# Substitutions in a nanobody against a Zn-ribbon domain-containing OB-fold protein

The target is the Zn-ribbon domain-containing OB-fold protein from Halomicroarcula marina.

Target sequence: MSPDQDQRRGHDAFLDAVDADDAFYVECSNGHGSLPPRRACPHCGDQQLAERSLPETGRVQAHTVVHVPTEEFAGRAPYVTAIADFGPVTLTGLVVDSRAEDVENGMTVAVDTDETPEGDTSALVFVPR

Starting nanobody, numbered sequentially along the chain: EVQLQASGGGLVQAGGSLRLSCAASRSTHFRRYMGWYRQAPGKQRELVASILYRGSADYPDSVKGRFAISRDNAENTVYLQMNSLKPEDTAVYYCNTGRFFSGDFWGQGTQVTVSS

Structure prediction before any mutation:
């Protein structure tokens, strides 16, 4: 019987793992990597899923500068959202610790989490390396 | 719950030097830029040095050329070298990380007192 109840699931579980310096992705028996961790591989439906350590760094694949923020990010514009390639998976998050004009496609980043000013929401962030 | 602990303060005469260090029990505090801050009685806390993960540093004019921040990412430690100290540098010094919401959970600082 599959030990489904022993595996971490959902986006919040992934963010918790990033915060604990234990970032992971899941890999199916056919070799597909995915996030967030689900009950089955989104690529092929395989239910034999194992956690693998997320590579320590990834590369920015695409980015966008946001000049008109949502209310959640008021006072933090301009800010940068990015898609980053970590090999087995591609992730979306905010680029921090960088001026917006310094963000380039191909730059090396590591994952972290950060909180909104309200303190009740975590977001995935990318920190230049 | 984990606090960044600043140490290395003390009493020094004007013109002297001190080196502060900052460590924590968890490496997760050292994944972002790091900053040194100071607070004198009755004043707001102010940033006096910052350093990016890759080593680029920045300083306000009041300490530029006298203070130098450095970090050792392998040892999860950040340092502040303070030279040519002045009585107006007297304050409690703190280190902290660059997370969006980090300002309410300061550890104990280290007292620096510069006598004239």
């Amino acid at each position: 019987m599959s030990p489904d109840q022993d595996q971490r699931r959902g986006h919040d579980a992934f963010l918790d793992a990033v915060d604990a310096d234990d970032a992971f992705y899941v890999e199916c028996s056919n070799g597909h990597g995915s996030l967030p961790p689900r009950r089955a591989c989104p690529h092929c439906g395989d239910q034999q899923l194992a956690e693998r350590s997320l590579p320590e760094t990834g590369r920015v694949q695409a980015h966008t500068v946001v000049h008109v923020p949502t209310e959640e990010f008021a006072g933090r514009a301009p800010y940068v959202t990015a898609i980053a390639d970590f090999g087995p998976v591609t992730l979306t998050g905010l680029v921090v610790d960088s001026r917006a004009e310094d963000v380039e496609n191909g730059m090396t980043v590591a994952v972290d989490t950060d909180e909104t000013p309200e303190g009740d929401t975590s977001a995935l962030v990318f920190v230049p390396r | 719950e984990v606090q960044l602990q600043a140490s290395g303060g003390g009493l020094v005469q004007a013109g002297g030097s001190l080196r502060l260090s900052c460590a924590a029990s968890r490496s997760t505090h050292f994944r972002r830029y790091m900053g040194w801050y100071r607070q004198a009685p009755g004043k707001q806390r102010e940033l006096v040095a910052s350093i990016l993960y890759r080593g680029s540093a920045d300083y306000p004019d009041s300490v530029k050329g006298r203070f130098a921040i450095s970090r050792d990412n392998a040892e999860n430690t950040v340092y502040l070298q303070m030279n040519s100290l002045k009585p107006e540098d007297t304050a409690v010094y703190y280190c902290n990380t660059g997370r969006f919401f980090s300002g309410d959970f300061w550890g104990q600082g280290t007292q620096v007192t510069v006598s004239s």

All structures and binding outcomes here are computed predictions rather than measurements.

## p.Arg32Met and p.Tyr53Leu

Binder Arg32, in CDR1, forms salt bridges with target Asp97 and Asp114 and lies against Val96 and Val127. Binder Tyr53, in CDR2, rests on target Arg129. Are these substitutions tolerated without loss of predicted affinity?

No, much of it is lost. No reliable complex emerges, perhaps because neutral methionine cannot pair with the aspartates, though either change could be responsible.

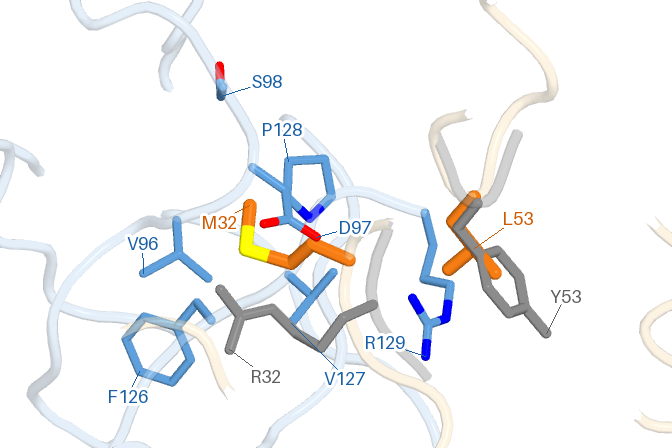
p.Arg32Met and p.Tyr53Leu on the earlier pose, with old side chains grey, new ones orange and target residues, including Asp97 and Arg129, blue. Only one of the repeated predictions is pictured each time, with dashes for its possible hydrogen bonds; the text counts only contacts that most of the models share.

## p.Arg31His and p.Arg99His

Binder Arg31 (CDR1) pairs with target Asp21 and Asp112 and hydrogen-bonds to Val18 and Arg129. Binder Arg99 (CDR3) pairs with target Asp19 and Asp112. Is predicted binding lower or higher with histidines here?

Far lower, with no dependable pose. Histidine is shorter and mostly uncharged, so it probably cannot sustain these salt bridges.

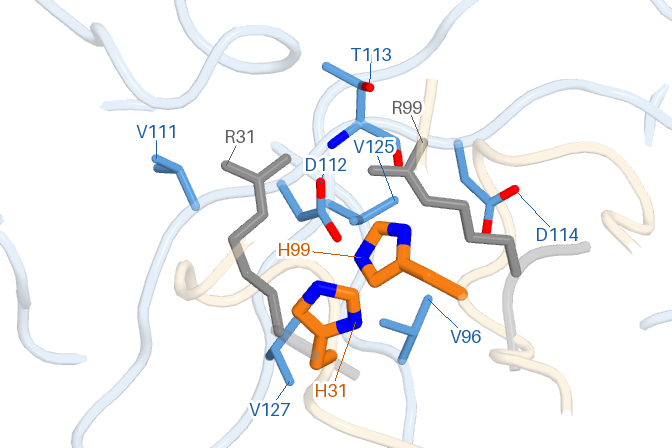
p.Arg31His and p.Arg99His on the earlier pose, near target Asp112 and Asp114.

## p.Arg99Lys and p.Ser102Lys

In CDR3, Arg99 bridges target Asp19 and Asp112, while binder Ser102 has no lasting partner. Do two lysines help, hurt or make no difference?

They are predicted to help, and this becomes the working design. Lys99 keeps both bridges, hydrogen-bonds to the target's Thr113 backbone and meets Asp114. Binder Lys102 pairs with target Asp19 and touches Glu115. Extra positive charge plausibly suits this acidic patch, but the two contributions cannot be separated.

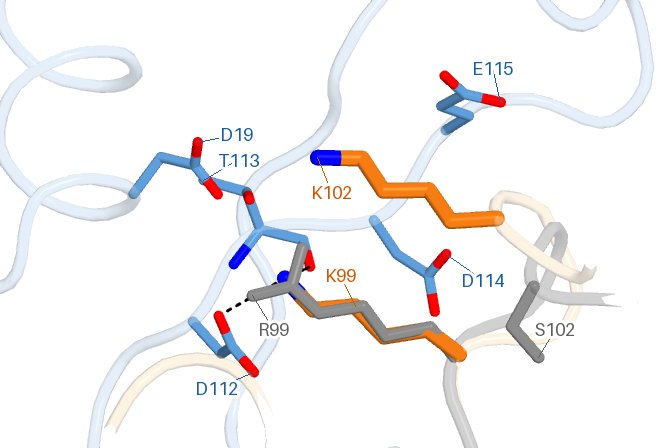
p.Arg99Lys and p.Ser102Lys beside target Asp19, Asp112 and Glu115.

## p.Leu52Tyr

Leu52, in CDR2, leans on target Asp97. Is complex formation favoured or disfavoured by tyrosine?

Strongly disfavoured in the prediction, which finds no convincing arrangement. Tyrosine may fit this spot less well than leucine.

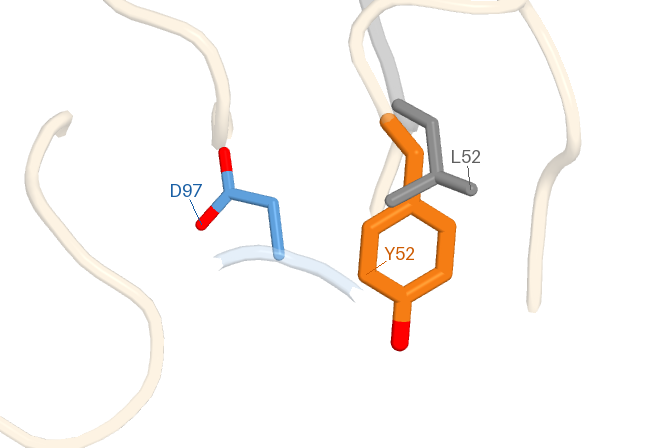
p.Leu52Tyr on the earlier pose, beside target Asp97.

## p.Tyr33Arg

Tyr33, in CDR1, lies against target Asp97 and hydrogen-bonds to it through its own backbone. How would you describe the impact of arginine on predicted binding?

Positive, most likely, and Arg33 is carried forward. Its contacts match tyrosine's, while neighbouring Arg32 gains a salt bridge to target Asp112 and shifts its packing there from Asp97. A better overall charge match may contribute.

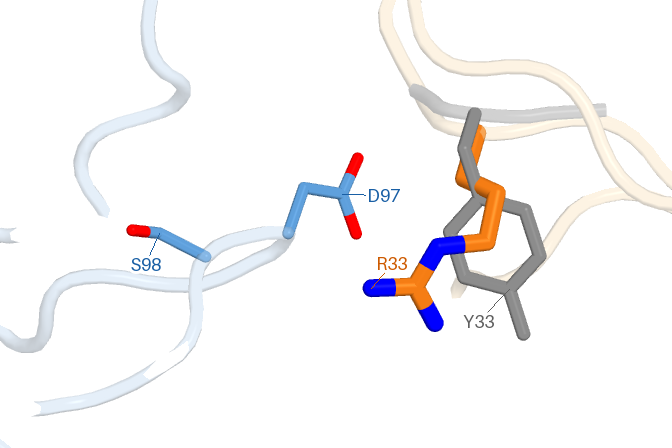
p.Tyr33Arg beside target Asp97 and Ser98.

## p.Leu52Gly and p.Tyr53Lys

Binder Leu52 and Tyr53 rest on target Asp97 and Arg129, respectively. Is this pair tolerated without loss of affinity?

No, predicted affinity falls sharply. The nanobody sits differently, with Gly52 lacking a stable partner and Lys53 only grazing target Asp19. The original side chains may help to orient CDR2.

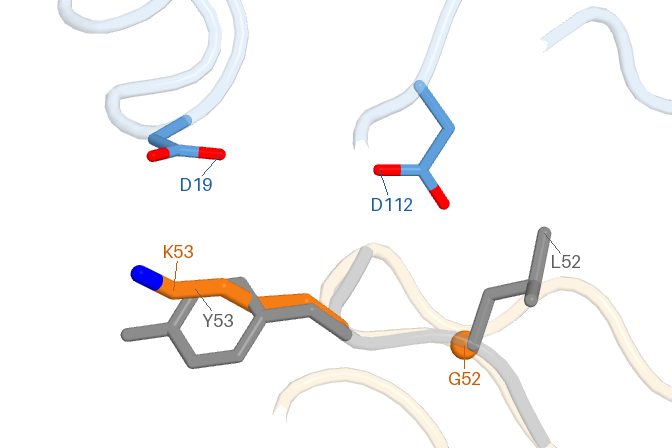
p.Leu52Gly and p.Tyr53Lys near target Asp19 and Asp112, with the old binder overlaid on the new pose.

## p.Arg32Lys, p.Leu52Ile and p.Phe100Pro

Binder Arg32 now bridges target Asp97, Asp112 and Asp114, and binder Leu52 touches that same Asp97. Phe100, in CDR3, meets target Arg76 and bonds through its backbone to target Asp114. Is modelled binding lower or higher for this candidate?

Much lower, and no trustworthy pose is found. Lysine may not span arginine's partners, and proline lacks a backbone NH, but no single cause is isolated.

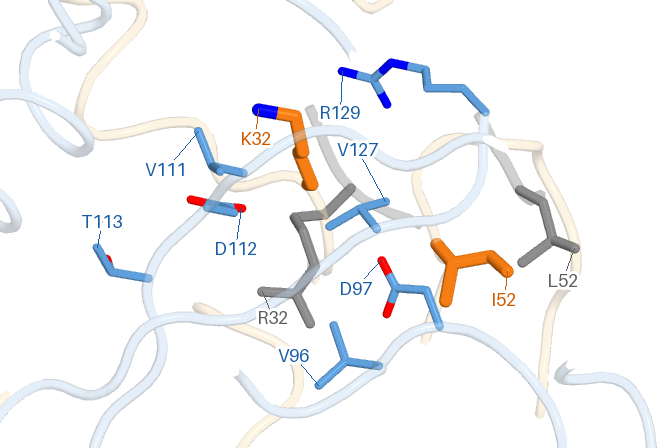
p.Arg32Lys and p.Leu52Ile near target Val96, Asp97 and Asp112.

## p.Arg31Phe, p.Arg32Tyr and p.Lys99Arg

Binder Arg31, Arg32 and Lys99 all pair with target Asp112, among other aspartates. Does this trio of substitutions help, hurt or leave binding alone?

It is predicted to hurt badly, leaving no settled complex. Arg99 is accommodated in the starting design, so losing two CDR1 charges is the likelier cause.

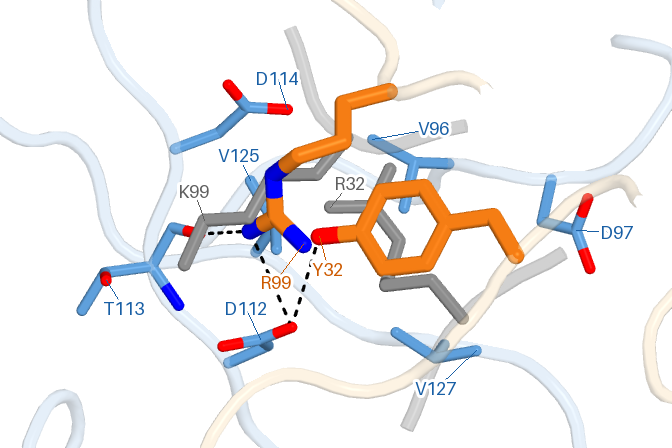
p.Arg32Tyr and p.Lys99Arg near target Asp97, Asp112 and Asp114.

## p.Phe101Gly

Phe101, in CDR3, only brushes target Glu115. Is complex formation favoured or disfavoured by removing its ring?

Neither; predicted formation is essentially unaffected, and the working design keeps Phe101. Glycine grazes target Asp114 and Glu115. The ring seems to contribute little in this design.

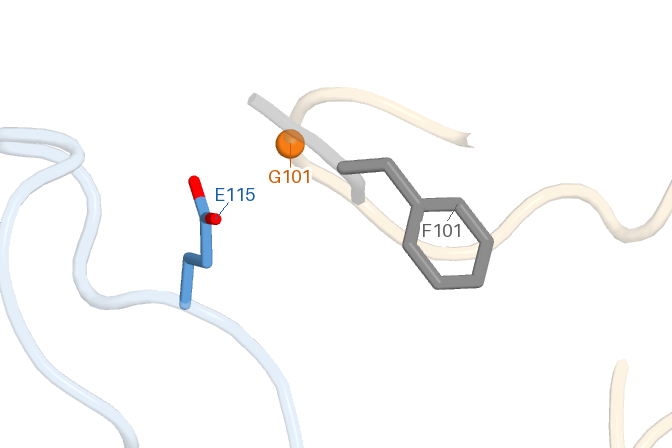
p.Phe101Gly beside target Glu115.

## p.Arg31Lys and p.Tyr53Ile

Binder Arg31 links target Val18, Asp21, Asp112 and Arg129, the last of which also supports binder Tyr53. What impact on binding is expected from this pair?

A strongly negative one, most likely. Lys31 keeps only its backbone bond to target Arg129, binder Ile53 skims target Pro128 and Arg129, and binder Arg32 loses packing against target Val96 and Asp112. Charge alone appears insufficient at position 31, although isoleucine may share the blame.

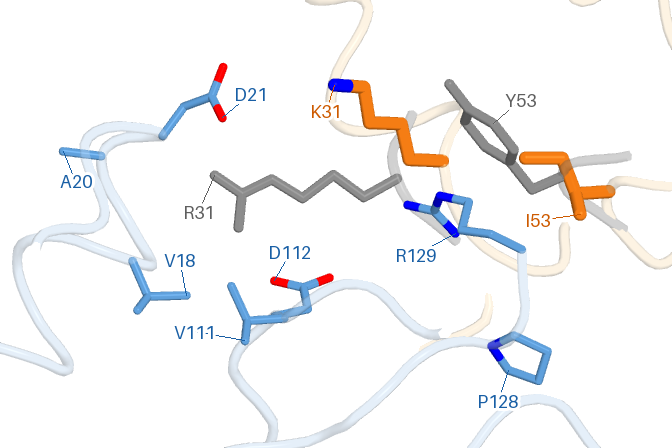
p.Arg31Lys and p.Tyr53Ile near target Asp21, Asp112 and Arg129.

## p.Arg31Gln, p.Tyr53Asp and p.Phe100Pro

Binder Arg31 holds target Asp21 and Asp112, while binder Tyr53 and Phe100 lie on target Arg129 and Arg76. Are all three substitutions tolerated without loss of affinity?

No, the predicted loss is large, with no credible pose. Removing a positive charge and adding a negative one probably suits this acidic surface poorly, and proline may distort CDR3.

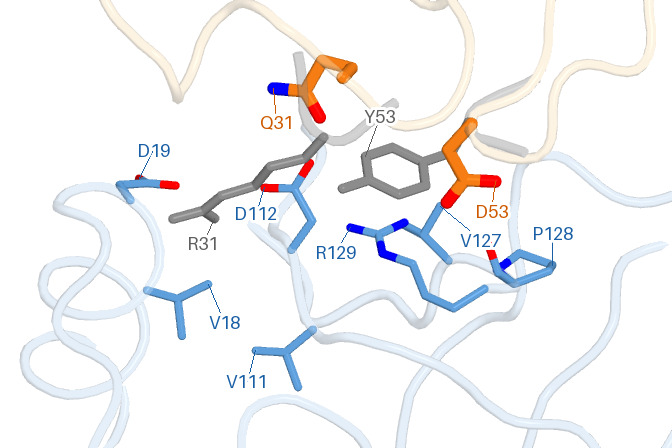
p.Arg31Gln and p.Tyr53Asp on the earlier pose, near target Asp112 and Arg129.

## p.Arg31Phe and p.Tyr53Arg

Binder Arg31 pairs with target aspartates, and binder Tyr53 sits against target Arg129. Is predicted binding lower or higher when the charge moves from position 31 to 53?

Far lower, with no clear placement. Phenylalanine cannot form salt bridges, and the new arginine may repel target Arg129.

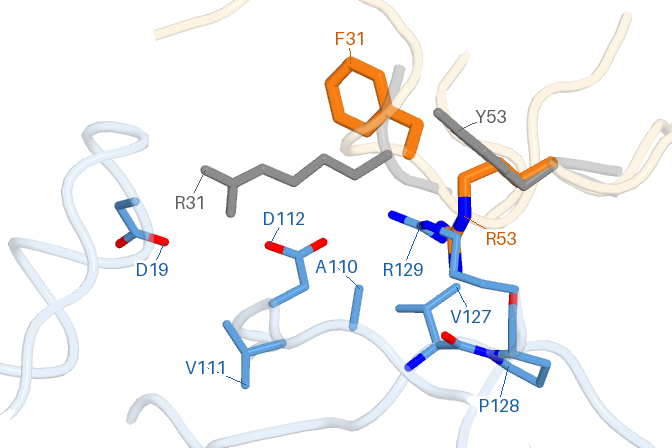
p.Arg31Phe and p.Tyr53Arg on the earlier pose, near target Asp112 and Arg129.

## p.Ser27Lys and p.Lys102Gly

Ser27, in CDR1, just reaches target Asp21, and the backbone of binder Lys102 bonds to target Glu115. Is complex formation favoured or disfavoured by this pair?

Favoured, as modelled, and both enter the working design. Lys27 forms a salt bridge with target Asp21, and the binder's Gly102 backbone bonds to target Asp114. Binder Phe100 and Phe101 gain contacts with target Arg76, Val96 and Tyr79, although binder Arg31 and Arg32 lose some, including the bridge to target Asp97. The new salt bridge, a resettled CDR3 or both could explain the gain.

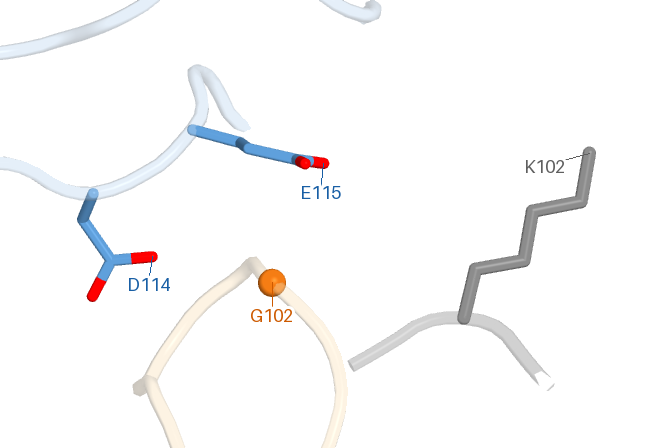
p.Lys102Gly near target Asp114 and Glu115, with the old binder overlaid on the new pose.

## p.Tyr53Phe

Binder Tyr53 rests on target Arg129. How would you describe the impact of removing its hydroxyl?

Negligible, according to the prediction, so the working design is unchanged. Phenylalanine makes the same contact, suggesting that the ring is sufficient.

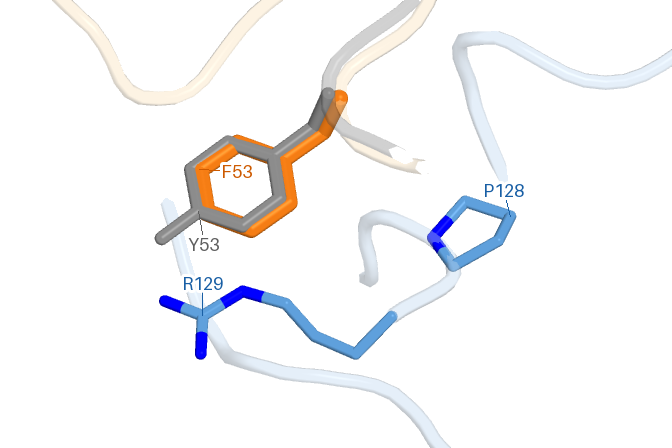
p.Tyr53Phe beside target Pro128 and Arg129.

## p.Tyr53Phe, p.Phe100Arg and p.Gly102Lys

Binder Tyr53 meets target Arg129. Binder Phe100 lies against target Tyr79 and Val96, with backbone bonds to Arg76 and Asp114, and binder Gly102 also bonds to that aspartate. Are these substitutions tolerated without loss of affinity?

Yes, predicted affinity even improves, and all three are kept. Phe53 retains its contact. Arg100 hydrogen-bonds to the backbones of target Arg76 and Pro78 while keeping Tyr79 and Asp114, and binder Lys102 adds packing against target Glu115. Since p.Tyr53Phe alone is neutral, the CDR3 pair probably supplies the gain.

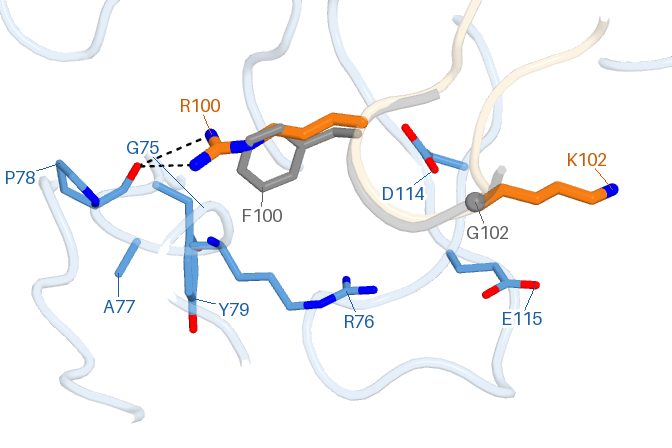
p.Phe100Arg and p.Gly102Lys near target Arg76, Pro78, Tyr79 and Glu115.

## p.Lys27Gln, p.Lys99Ser and p.Arg100Tyr

Binder Lys27 now only grazes target Asp21. Binder Lys99 engages target Thr113 and Asp114, and binder Arg100 holds the target backbone at Arg76 and Pro78. Is computed binding lower or higher after replacing all three?

Much lower, without a reliable pose. Losing three positive charges, along with CDR3 hydrogen bonds, is a plausible cause.

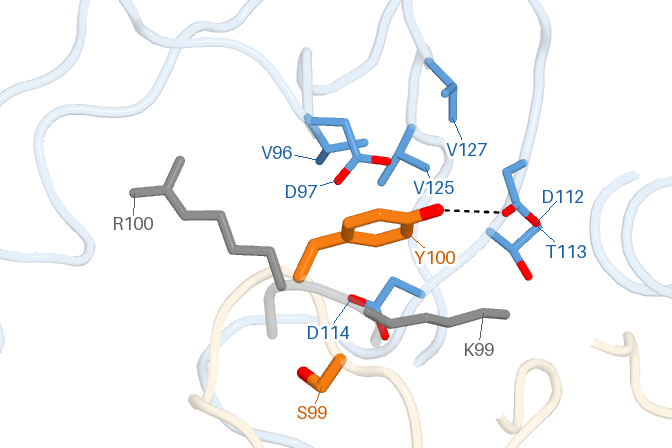
p.Lys99Ser and p.Arg100Tyr near target Asp112, Thr113 and Asp114.

## p.Leu52Arg

Binder Leu52 now makes only glancing contact with target Asp97. Does arginine help, hurt or make no difference?

It hurts predicted binding greatly. Arg52 pairs with target Asp21 and bonds to the Asp19 backbone, but in a different pose. The added charge may draw the nanobody away from a better arrangement.

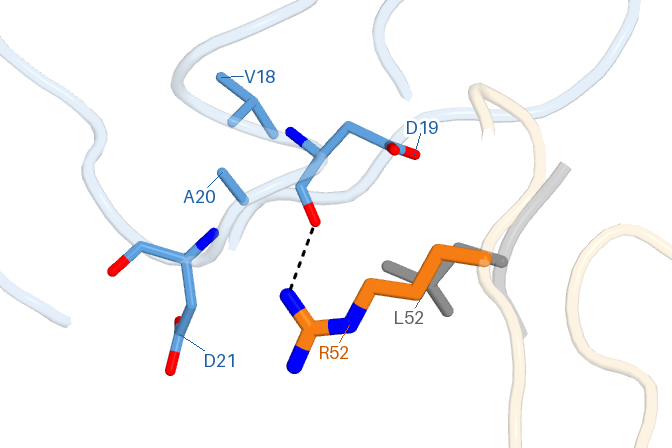
p.Leu52Arg near target Asp19 and Asp21, with the old binder overlaid on the new pose.

## p.Arg32Tyr

Binder Arg32 bridges target Asp112 and Asp114, bonds to the Thr113 backbone and touches Val96. Is complex formation favoured or disfavoured by tyrosine?

Strongly disfavoured, as predicted. Tyr32 hydrogen-bonds to target Asp112 and meets Val127, but forms no salt bridges. Binder Thr28 and Arg31 lose contact with target Asp21 and Val18, respectively, and gains elsewhere do not compensate. Arg32 probably anchors CDR1.

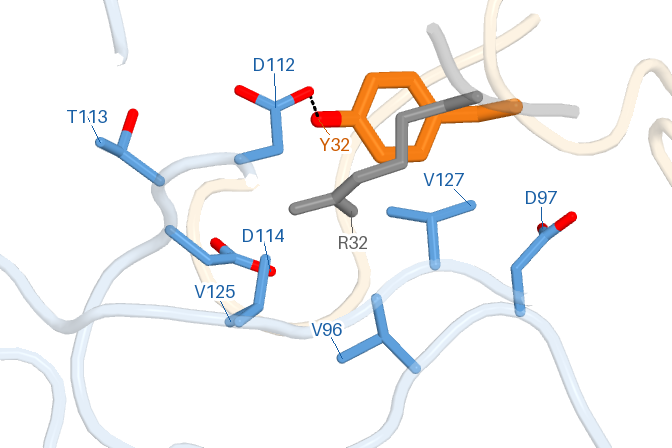
p.Arg32Tyr near target Asp112, Asp114 and Val127.

## What does this target want from a binder?

The best design carries p.Ser27Lys, p.Tyr33Arg, p.Tyr53Phe, p.Arg99Lys, p.Phe100Arg and p.Ser102Lys, and is predicted to bind far better than the start.

Final sequence: EVQLQASGGGLVQAGGSLRLSCAASRKTHFRRRMGWYRQAPGKQRELVASILFRGSADYPDSVKGRFAISRDNAENTVYLQMNSLKPEDTAVYYCNTGKRFKGDFWGQGTQVTVSS

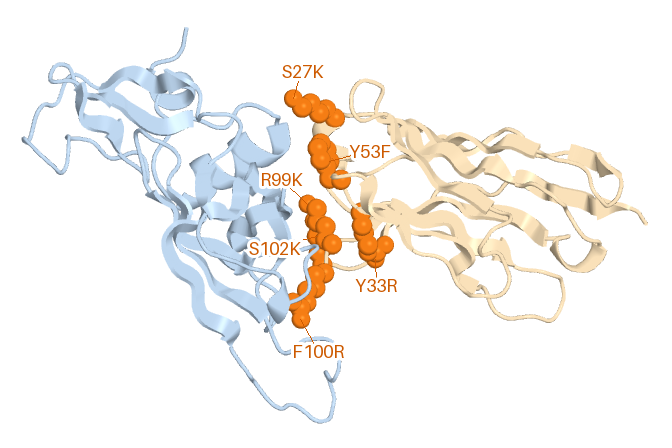
The final complex, with the target pale blue, the binder pale orange and side chains that differ from the start as orange spheres.

The predictions favour long, positive side chains placed against the target's aspartates and exposed backbone. In CDR1, Arg31 and Arg32 carry the interface with target Asp21, Asp112 and Asp114, supported by binder Arg33 at target Asp97. In CDR3, Lys99 engages target Thr113, and binder Arg100 reaches target Arg76 and Pro78, though these residues, like binder Lys27, appear only in combined gains. Binder position 102 accepts lysine or glycine. Binder Phe101, dispensable earlier, ends up nestled against target Tyr79, Leu94 and Pro117.

In CDR2, the predictions favour leucine at 52, for reasons its light contact does not explain, and tyrosine or phenylalanine at 53 against target Arg129. They argue against replacing binder Arg31, Arg32 or Leu52, removing the ring at 53 or putting proline at 100, although only positions 32 and 52 show such losses in isolation. Positive charge also needs the proper site: both candidates with a changed pose add it to CDR2, and both are predicted to bind far worse.